# Antibody variants against a DUF4224 domain-containing protein

The target is a DUF4224 domain-containing protein from Pseudomonadota, and the sequence used may be one domain of it.

Target sequence: MSIFLDDDDVARLAGTKIKSRQVAQLRIMGILFYINAAGRPVVPRSAVEGNNQPLNQDQSWTPNVLKHG

Starting antibody Fv: VH: QVQLQQSGPRLVRPSQTLSLTCAISGDSVSRDFAASSWIRQSPSRGLEWLGRTSYKGEWKNDYAVSVKSRITVNPDTSRNQFTLQLNSVTPEDTALYYCARAGETGNVISQNLLHYWGQGTLVTVSS VL: QSALTQPASVSGSPGQSITISCTGTSSDIDDYNLVNWYQQHPDKAPKVLLYENSFRASGVSSRFSGSKSGNTASLTISGLQAEDQADYHCSSTTDSGTIVFGGGTKLTVL

In silico complex, binder last:
């Protein structure tokens, strides 16, 4: 299984098959992703799996964010 | 912050190889998806992307069709730099050469966004 | 010759709005491509101005805006100022992943 979402998963996540609109929607959602040489968004599975907390969450408890270095 | 510093000769004879180097500070040449590119600029051609090297589990090079037979772009991870080699130059290769590199915009690295630029090196090809 | 067509020059007076067009074939600019814009002052390297059709790079004034319709991307500068006098370049990515540029537009502020 790839560590990245396939094209159908990205389209489902972003609500469109149009890559430029996918990019815009993923930025609005605050999801970590990359844009490859063909201009397509590449989304790590870790960016969406187990994501129960909003980005930029309050630090009053131990964070459980998938975005890390 | 990321900075790019270019070096290399400014005069090259026809039929020789043009070699330029771009040193990166503030980031790693091997950072995933962060492509390292060479671009040149001349009055007759404007900006012209020549090629790139990028890392994603392995190194990949991509080149413009116009120079594909003569160009090599190589990373050097030990020196954190990347190079341009352009073989068999002619006076038409006279141009201002830039290196450029992808960077982050928000949470995104875009391979084809030329976010950081070197200072430019004017290379003249003449006898 | 450039794959993307830009007007060679555009001019405007301080306070006016101007628009620079960037037109390609459907393979270079359509609903799917991401168009970037670069600003270049004399004797300086280009710097990213807009990316992904309409997003502003860090530190870029909201006077700069971008849009794309059909095969044409547009850069609009409102409230024109003297420091906006520069060359403006659009770029797009081909289906094979190479980068193409427009021929560049020289903006003169009168």
């Amino acid at each position: 299984m790839s560590i990245f979402l396939d094209d159908d998963d990205v389209a489902r996540l972003a609500g469109t098959k149009i890559k430029s609109r996918q990019v815009a929607q993923l930025r609005i959602m605050g999801i970590l992703f990359y844009i490859n040489a063909a201009g397509r968004p590449v989304v790590p599975r870790s960016a969406v799996e187990g994501n129960n907390q909003p980005l930029n969450q309050d630090q009053s408890w131990t964070p459980n964010v998938l975005k890390h270095g | 912050q990321v900075q790019l510093q270019q070096s290399g000769p400014r005069l090259v004879r026809p039929s020789q190889t043009l070699s330029l180097t771009c040193a990166i500070s503030g980031d790693s040449v091997s950072r995933d998806f962060a492509a390292s590119s060479w671009i040149r600029q001349s009055p007759s051609r404007g900006l012209e992307w020549l090629g790139r090297t990028s890392y994603k589990g392995e190194w990949k090079n991509d080149y413009a069709v116009s120079v594909k037979s003569r160009i090599t772009v190589n990373p050097d991870t030990s020196r954190n730099q990347f190079t341009l080699q352009l073989n068999s130059v002619t006076p038409e290769d006279t141009a201002l050469y830039y290196c450029a590199r992808a960077g982050e915009t928000g949470n995104v690295i875009s391979q084809n966004l030329l976010h950081y630029w070197g200072q430019g090196t004017l290379v003249t090809v003449s006898s | 010759q450039s794959a993307l067509t830009q007007p060679a020059s555009v001019s405007g007076s301080p306070g006016q709005s101007i628009t620079i067009s960037c037109t390609g074939t459907s393979s270079d600019i359509d609903d799917y491509n991401l168009v970037n814009w670069y600003q270049q002052h004399p004797d300086k390297a280009p710097k990213v101005l807009l990316y992904e059709n309409s997003f502003r790079a860090s530190g870029v004034s909201s006077r700069f805006s971008g849009s794309k319709s059909g095969n044409t991307a547009s850069l609009t500068i409102s409230g024109l100022q003297a420091e906006d006098q520069a060359d403006y370049h659009c770029s797009s990515t081909t289906d094979s992943g190479t980068i193409v540029f427009g021929g560049g537009t020289k903006l003169t502020v009168l």

All structures and binding changes here are computed from modelled interfaces, not measured. HC and LC mark the antibody's heavy and light chains, each numbered sequentially.

The site centres on a target strand, Phe33 to Asn36, and the turn that follows. HC CDR3 pairs with this strand through backbone hydrogen bonds, while the LC meets a neighbouring helix bearing the target's positively charged Lys19 and Arg27. Each variant is built on and compared with the baseline, the best design so far.

## HC F33L and HC V108I

HC Phe33 rests against target Tyr34 and Val42, and HC Val108 against target Arg27, Phe33 and Ile35. With both replaced, the modelled interaction gets weaker, and the starting design stays the baseline. No reliable pose emerges. Leucine may cover less surface than the ring, or isoleucine may crowd the strand.

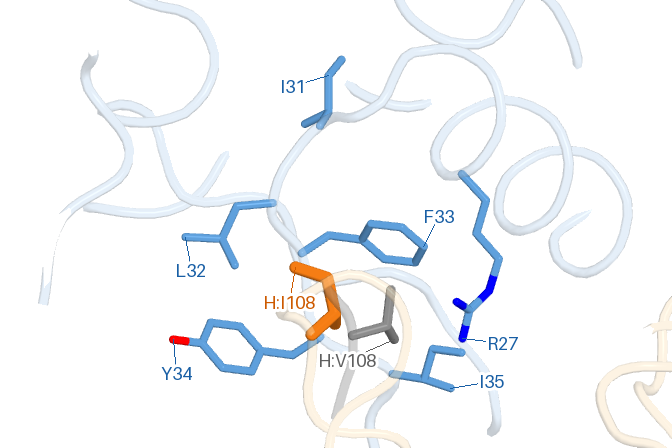
HC V108I overlaid on the baseline pose, with the old side chain gray, the new one orange and target residues, including Arg27, Phe33 and Ile35, blue. In every panel, a dashed line is a polar contact in that particular model; the description keeps to bonds found in a majority of the models.

## HC N112D

HC Asn112 touches target Ala37 and hydrogen-bonds to its backbone. Aspartate is predicted to impair binding and is not kept. The variant's placement is uncertain, but aspartate lacks the amide's hydrogen-bond donor and probably suits nearby backbone carbonyls poorly.

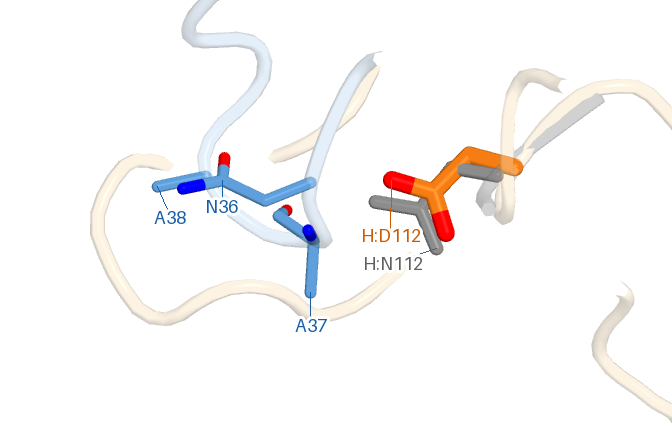
HC N112D beside target Asn36, Ala37 and Ala38.

## HC F33L and LC Y32L

Two aromatic residues become leucine: HC Phe33, on target Tyr34 and Val42, and LC Tyr32, on target Ile18 and Lys19. The variant is a poorer predicted binder and is dropped. It has no dependable pose. Both variants containing HC F33L fall behind, which hints that this ring matters, though neither isolates it.

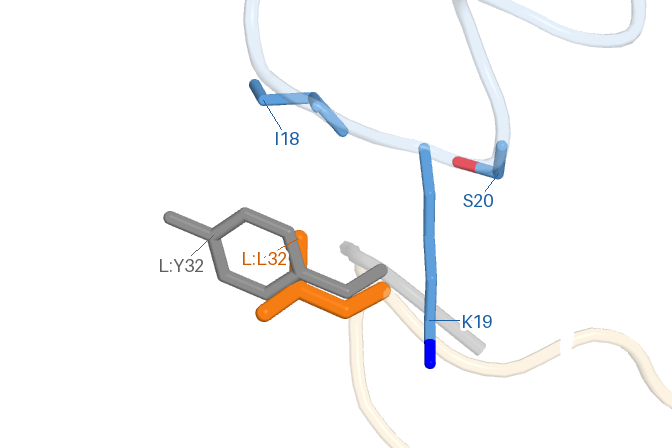
LC Y32L beside target Ile18, Lys19 and Ser20.

## HC S110D and LC Y32D

Aspartate replaces both HC Ser110, which lies against target Ile35, and LC Tyr32, which covers target Ile18 and Lys19. The pair comes out far ahead in the prediction and becomes the baseline.

HC Asp110 still touches target Ile35, while LC Asp32 contacts target Lys19 and hydrogen-bonds to its backbone. Elsewhere, HC Asn107 gains hydrogen bonds to the backbone of target Gly30 and Phe33, HC Arg52 reaches target Ala37, and HC Asn112 loses its bond to that alanine. The acids plausibly complement the basic helix, but their separate contributions are unknown.

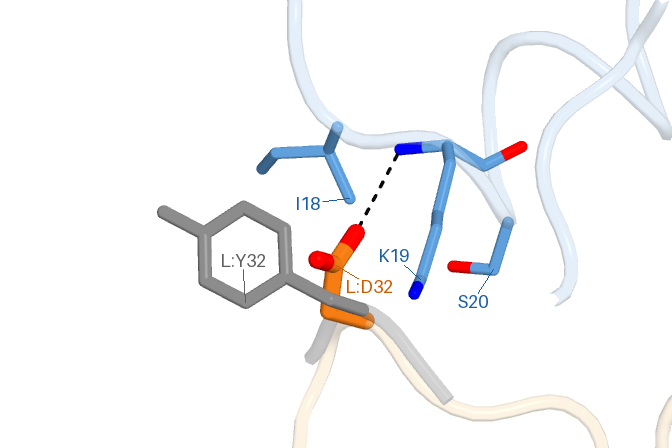
LC Y32D with target Ile18, Lys19 and Ser20.

## HC D32A

HC Asp32 only grazes target Tyr34. With alanine in its place, predicted binding is about the same, so the baseline stands. Alanine makes equally marginal contact, suggesting that the carboxylate neither contributes nor costs much here.

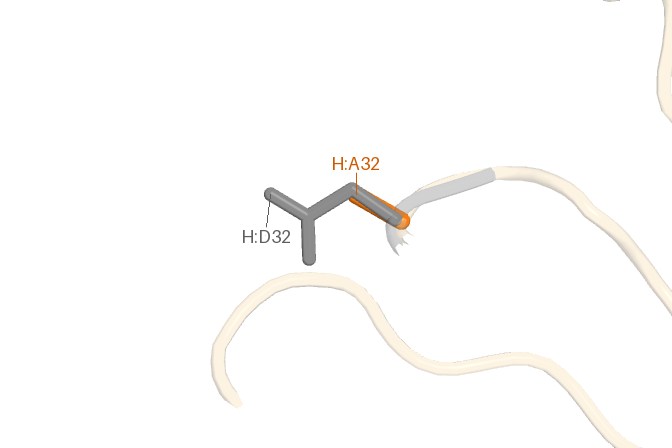
HC D32A with the baseline overlaid on the new pose and no target residue near enough to draw.

## HC I109Y and LC D95W

HC Ile109 leans on target Tyr34 and pairs its backbone with target Ile35, whereas LC Asp95 just brushes target Ala38. With tyrosine and tryptophan, the variant ranks far lower and is set aside. Its binding geometry is unresolved. Either large ring could crowd the interface, and tyrosine might disturb the strand pairing.

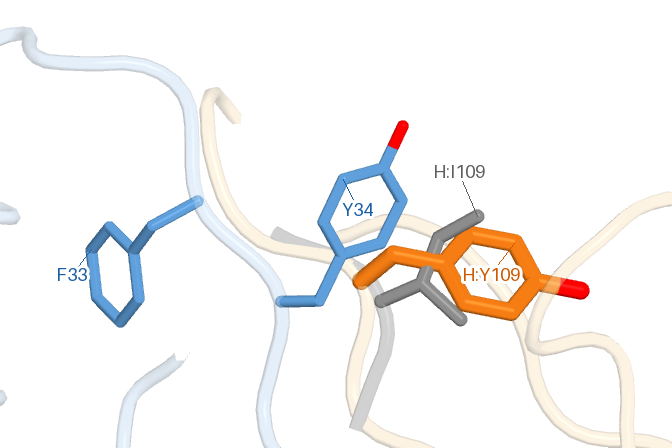
HC I109Y near target Phe33 and Tyr34.

## HC N112S and LC T93S

In this baseline, HC Asn112 hydrogen-bonds to the backbone of target Asn36 and touches Ala37, and LC Thr93 sits against target Ala38. Shortening both to serine makes the modelled interaction much weaker, and neither replacement is retained. No trustworthy pose shows why, although the serines may simply be too small to hold the target's turn.

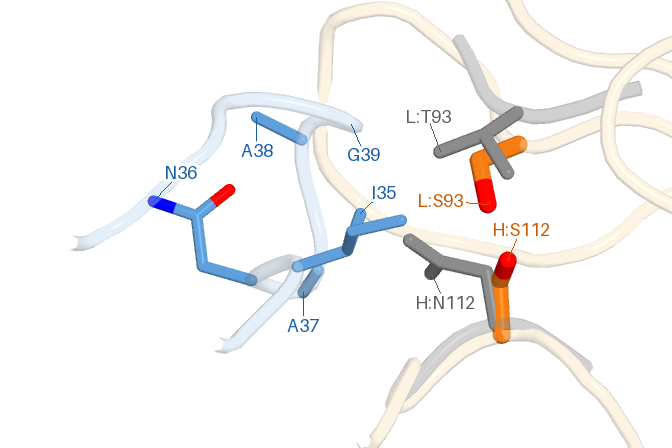
HC N112S and LC T93S around target Ile35 to Gly39.

## HC D110L and LC F55A

HC Asp110 contacts target Ile35, and LC Phe55 lies against target Arg27. Replacing them with leucine and alanine is predicted to impair binding greatly, leaving the baseline unchanged. The complex cannot be placed with confidence. An acid and an aromatic face both disappear from the arginine's surroundings, and either loss could matter.

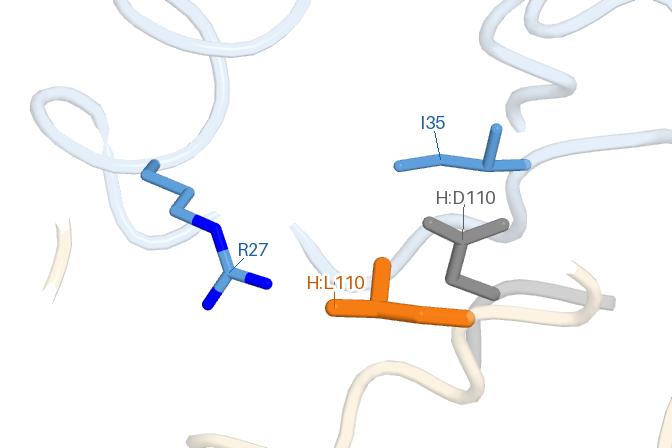
HC D110L overlaid on the baseline pose, with target Arg27 and Ile35.

## HC D110K

This replacement reverses the charge of HC Asp110, next to target Ile35. The variant comes out far behind in the prediction and is discarded. Although its pose is uncertain, the single change shows that this position matters in itself. Repulsion from nearby target Arg27 is a likely cause, and lysine's length may add to the problem.

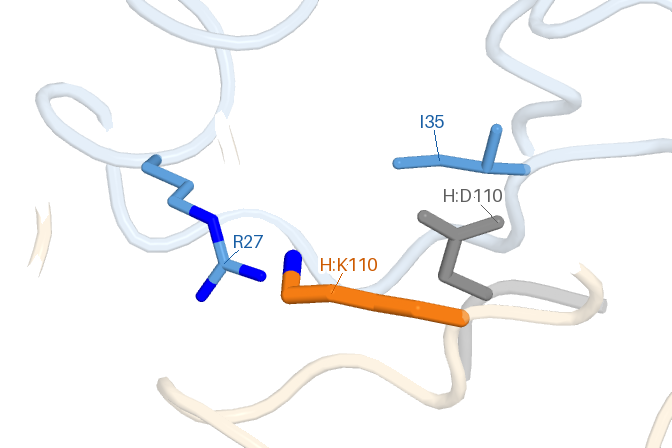
HC D110K overlaid on the baseline pose, beside target Arg27 and Ile35.

## HC V108P

HC Val108 nestles among target Arg27, Phe33 and Ile35. Proline gives a much poorer predicted binder, so valine stays. There is no reliable structure to inspect, but proline restricts the backbone and removes its amide hydrogen, which could distort the segment that pairs with the target strand.

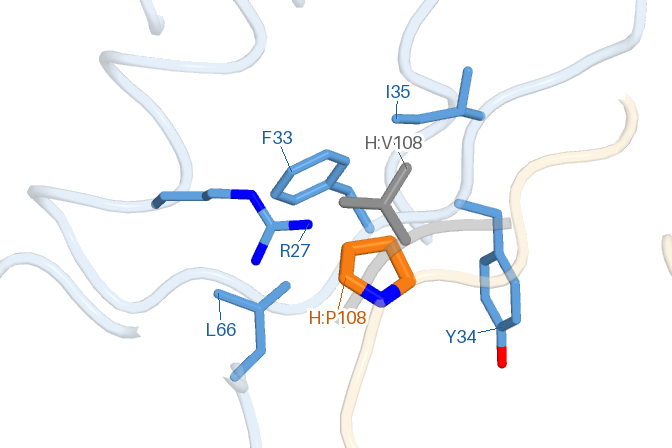
HC V108P among target Arg27, Phe33, Tyr34 and Ile35.

## HC D32L

HC Asp32, at the edge of target Tyr34, now becomes leucine. The modelled interaction gets stronger, and this variant is the new baseline. Leucine packs against the tyrosine, while the pose shifts and HC Phe33 loses a contact with target Phe4. Since alanine made little difference, the gain probably comes from added hydrophobic contact more than from removing the charge.

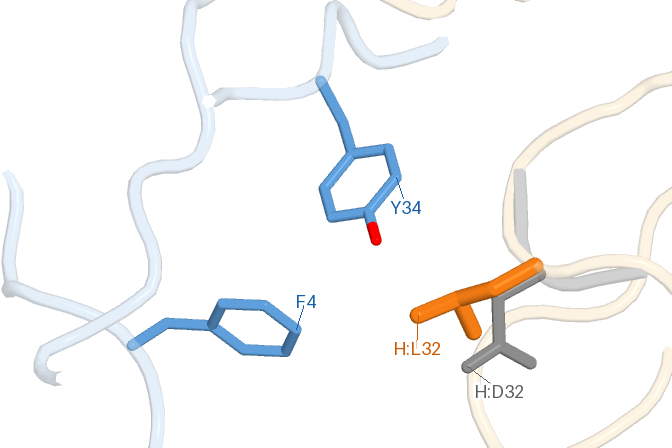
HC D32L near target Phe4 and Tyr34, with the earlier binder overlaid on the new pose.

## HC S28G and LC Y51R

HC Ser28 has no consistent target contact, and the framework residue LC Tyr51 only skims target Arg27. With glycine and arginine, the variant ranks lower and is not adopted. The new arginine sits close to target Arg27, the pose shifts, and LC Phe55 moves from that residue to target Ala24. Charge repulsion is the likeliest explanation, though glycine could also loosen HC CDR1.

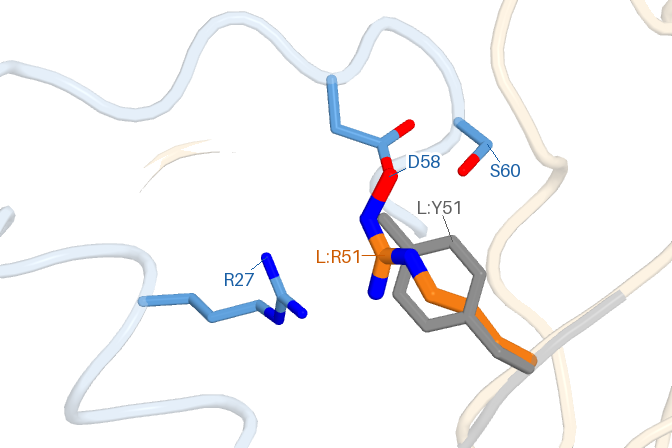
LC Y51R near target Arg27, Asp58 and Ser60, with the baseline overlaid on the new pose.

## HC Q111R

HC Gln111 pairs its backbone with target Ile35, touches target Asn36 and Ala37, and hydrogen-bonds to the alanine's backbone. Arginine is predicted to impair binding severely, so glutamine remains. The backbone pairing and packing survive, and LC Tyr51 gains contact with target Arg27, but the bond to target Ala37 is gone. Glutamine's amide appears to have the reach and geometry this turn needs.

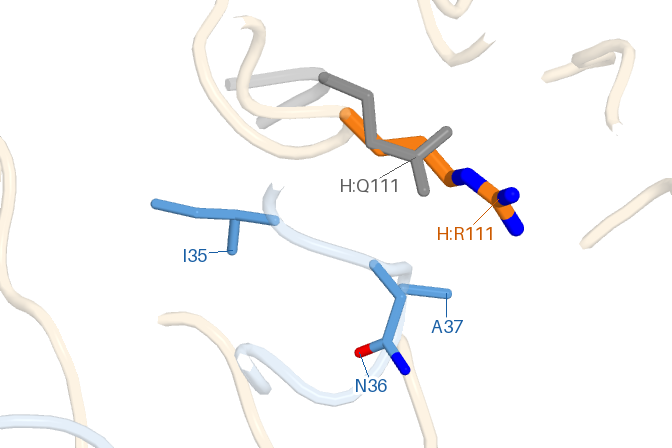
HC Q111R beside target Ile35, Asn36 and Ala37.

## HC R52Q and HC Q111L

Both original residues meet target Ala37, HC Arg52 by packing and HC Gln111 also through a hydrogen bond. The modelled interaction gets much weaker, and the baseline holds. In a shifted pose, HC Gln52 scarcely reaches the alanine. HC Leu111 keeps its contacts with target Ile35 and Asn36 but loses those with Ala37. This echoes HC Q111R, although HC R52Q may share responsibility.

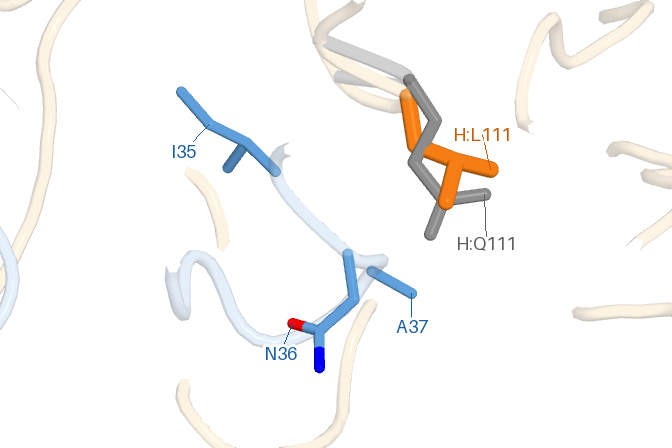
HC Q111L with target Ile35, Asn36 and Ala37.

## HC N107H and HC D110R

HC Asn107 touches target Leu32 and hydrogen-bonds to the backbone of target Gly30 and Phe33, while HC Asp110 lies on target Ile35. The double replacement ranks far lower and is not carried forward. The antibody adopts a different pose, with HC His107 trading the asparagine's contacts for packing on target Arg27 and HC Arg110 still on target Ile35. Lost hydrogen bonds and the charge reversal could both contribute.

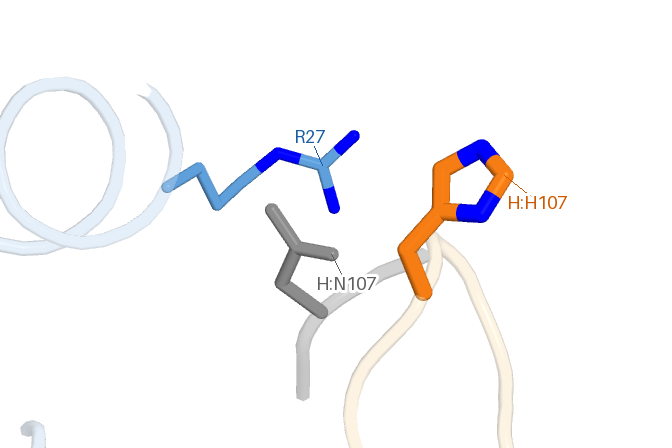
HC N107H near target Arg27, with the baseline overlaid on the new pose.

## HC S28I and LC D32F

HC Ser28 makes no lasting target contact. LC Asp32, in this baseline, touches target Ile18 and Lys19 and hydrogen-bonds to the backbone of Lys19 and Ser20. The variant comes out behind in the prediction and is dropped. The pose shifts, HC Ile28 finds no steady partner, and LC Phe32 keeps the packing without the hydrogen bonds. Losing an acidic group at the start of the target helix is a plausible cause.

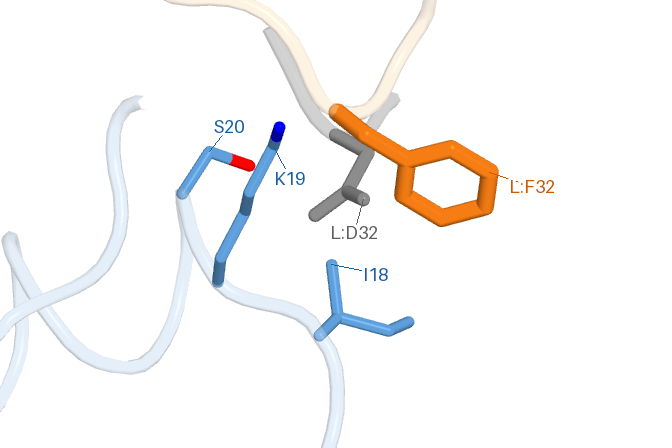
LC D32F beside target Ile18, Lys19 and Ser20.

## HC G57L and LC D32E

HC Gly57 has no stable contact with the target, while LC Asp32 engages target Ile18, Lys19 and Ser20. Leucine and glutamate together are predicted to improve binding, and both are kept. The pose shifts, and HC Leu57 settles against target Ile3 and Phe4. LC Glu32 retains the charge and packing but loses the backbone hydrogen bonds, so those appear dispensable in this combination. The new hydrophobic contact may drive the gain, though neither replacement is tested alone.

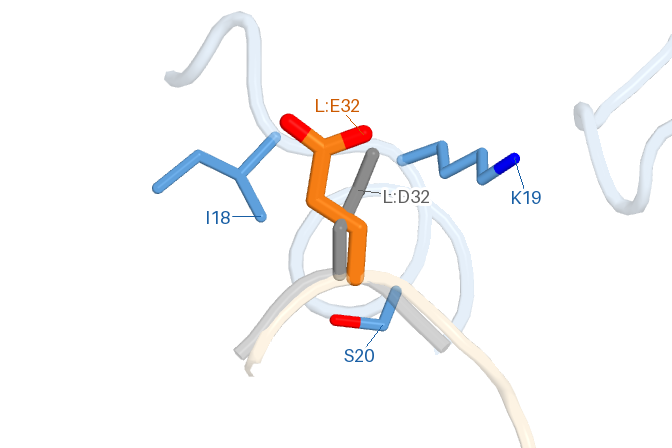
LC D32E with target Ile18, Lys19 and Ser20.

## The resulting design

The best design carries HC D32L, HC G57L, HC S110D and LC Y32E relative to the start. It is a far better predicted binder, and its interface is modelled with confidence.

Final sequence: VH: QVQLQQSGPRLVRPSQTLSLTCAISGDSVSRLFAASSWIRQSPSRGLEWLGRTSYKLEWKNDYAVSVKSRITVNPDTSRNQFTLQLNSVTPEDTALYYCARAGETGNVIDQNLLHYWGQGTLVTVSS VL: QSALTQPASVSGSPGQSITISCTGTSSDIDDENLVNWYQQHPDKAPKVLLYENSFRASGVSSRFSGSKSGNTASLTISGLQAEDQADYHCSSTTDSGTIVFGGGTKLTVL

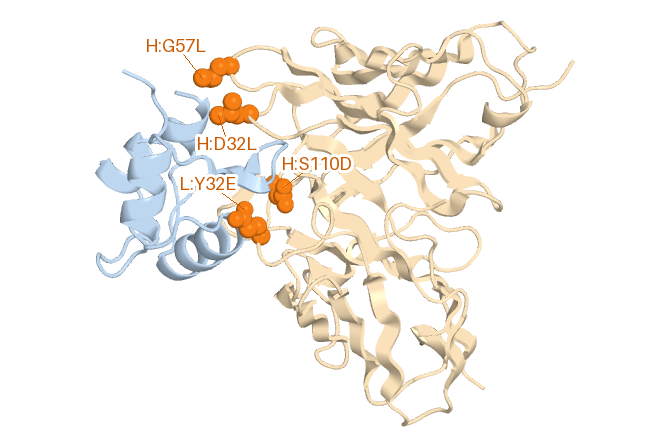
The whole final complex, with the target pale blue, the antibody pale orange and side chains that differ from the start as orange spheres.

## What the predictions favor

The core of the interface is HC residues 107 to 112, paired backbone to backbone with target Phe33 and Ile35. The predictions favor keeping the compact, branched HC Val108 and Ile109, along with the amides of HC Asn107, Gln111 and Asn112, which bond to the target backbone at Gly30, Ala37 and Asn36, respectively. Single replacements support this at HC 108, 111 and 112, whereas the evidence at HC 107 and 109 comes from pairs.

Around the basic helix, acidic side chains are favored: aspartate at HC 110 and aspartate or glutamate at LC 32. In the final model, LC Glu52 and LC Asp95 form salt bridges with target Arg27 and Lys19, respectively, and LC Phe55 rests against the arginine.

The target's hydrophobic patch of Ile3, Phe4, Tyr34 and Val42 suits nonpolar partners, namely leucines at HC 32 and 57 and probably the ring of HC Phe33.

The predictions argue against positive charge near target Arg27, proline in the paired segment, and exchanging the amides that hold the turn. With less certainty, they also discourage bulky rings at HC 109 or LC 95 and trimming LC Phe55 or LC Thr93.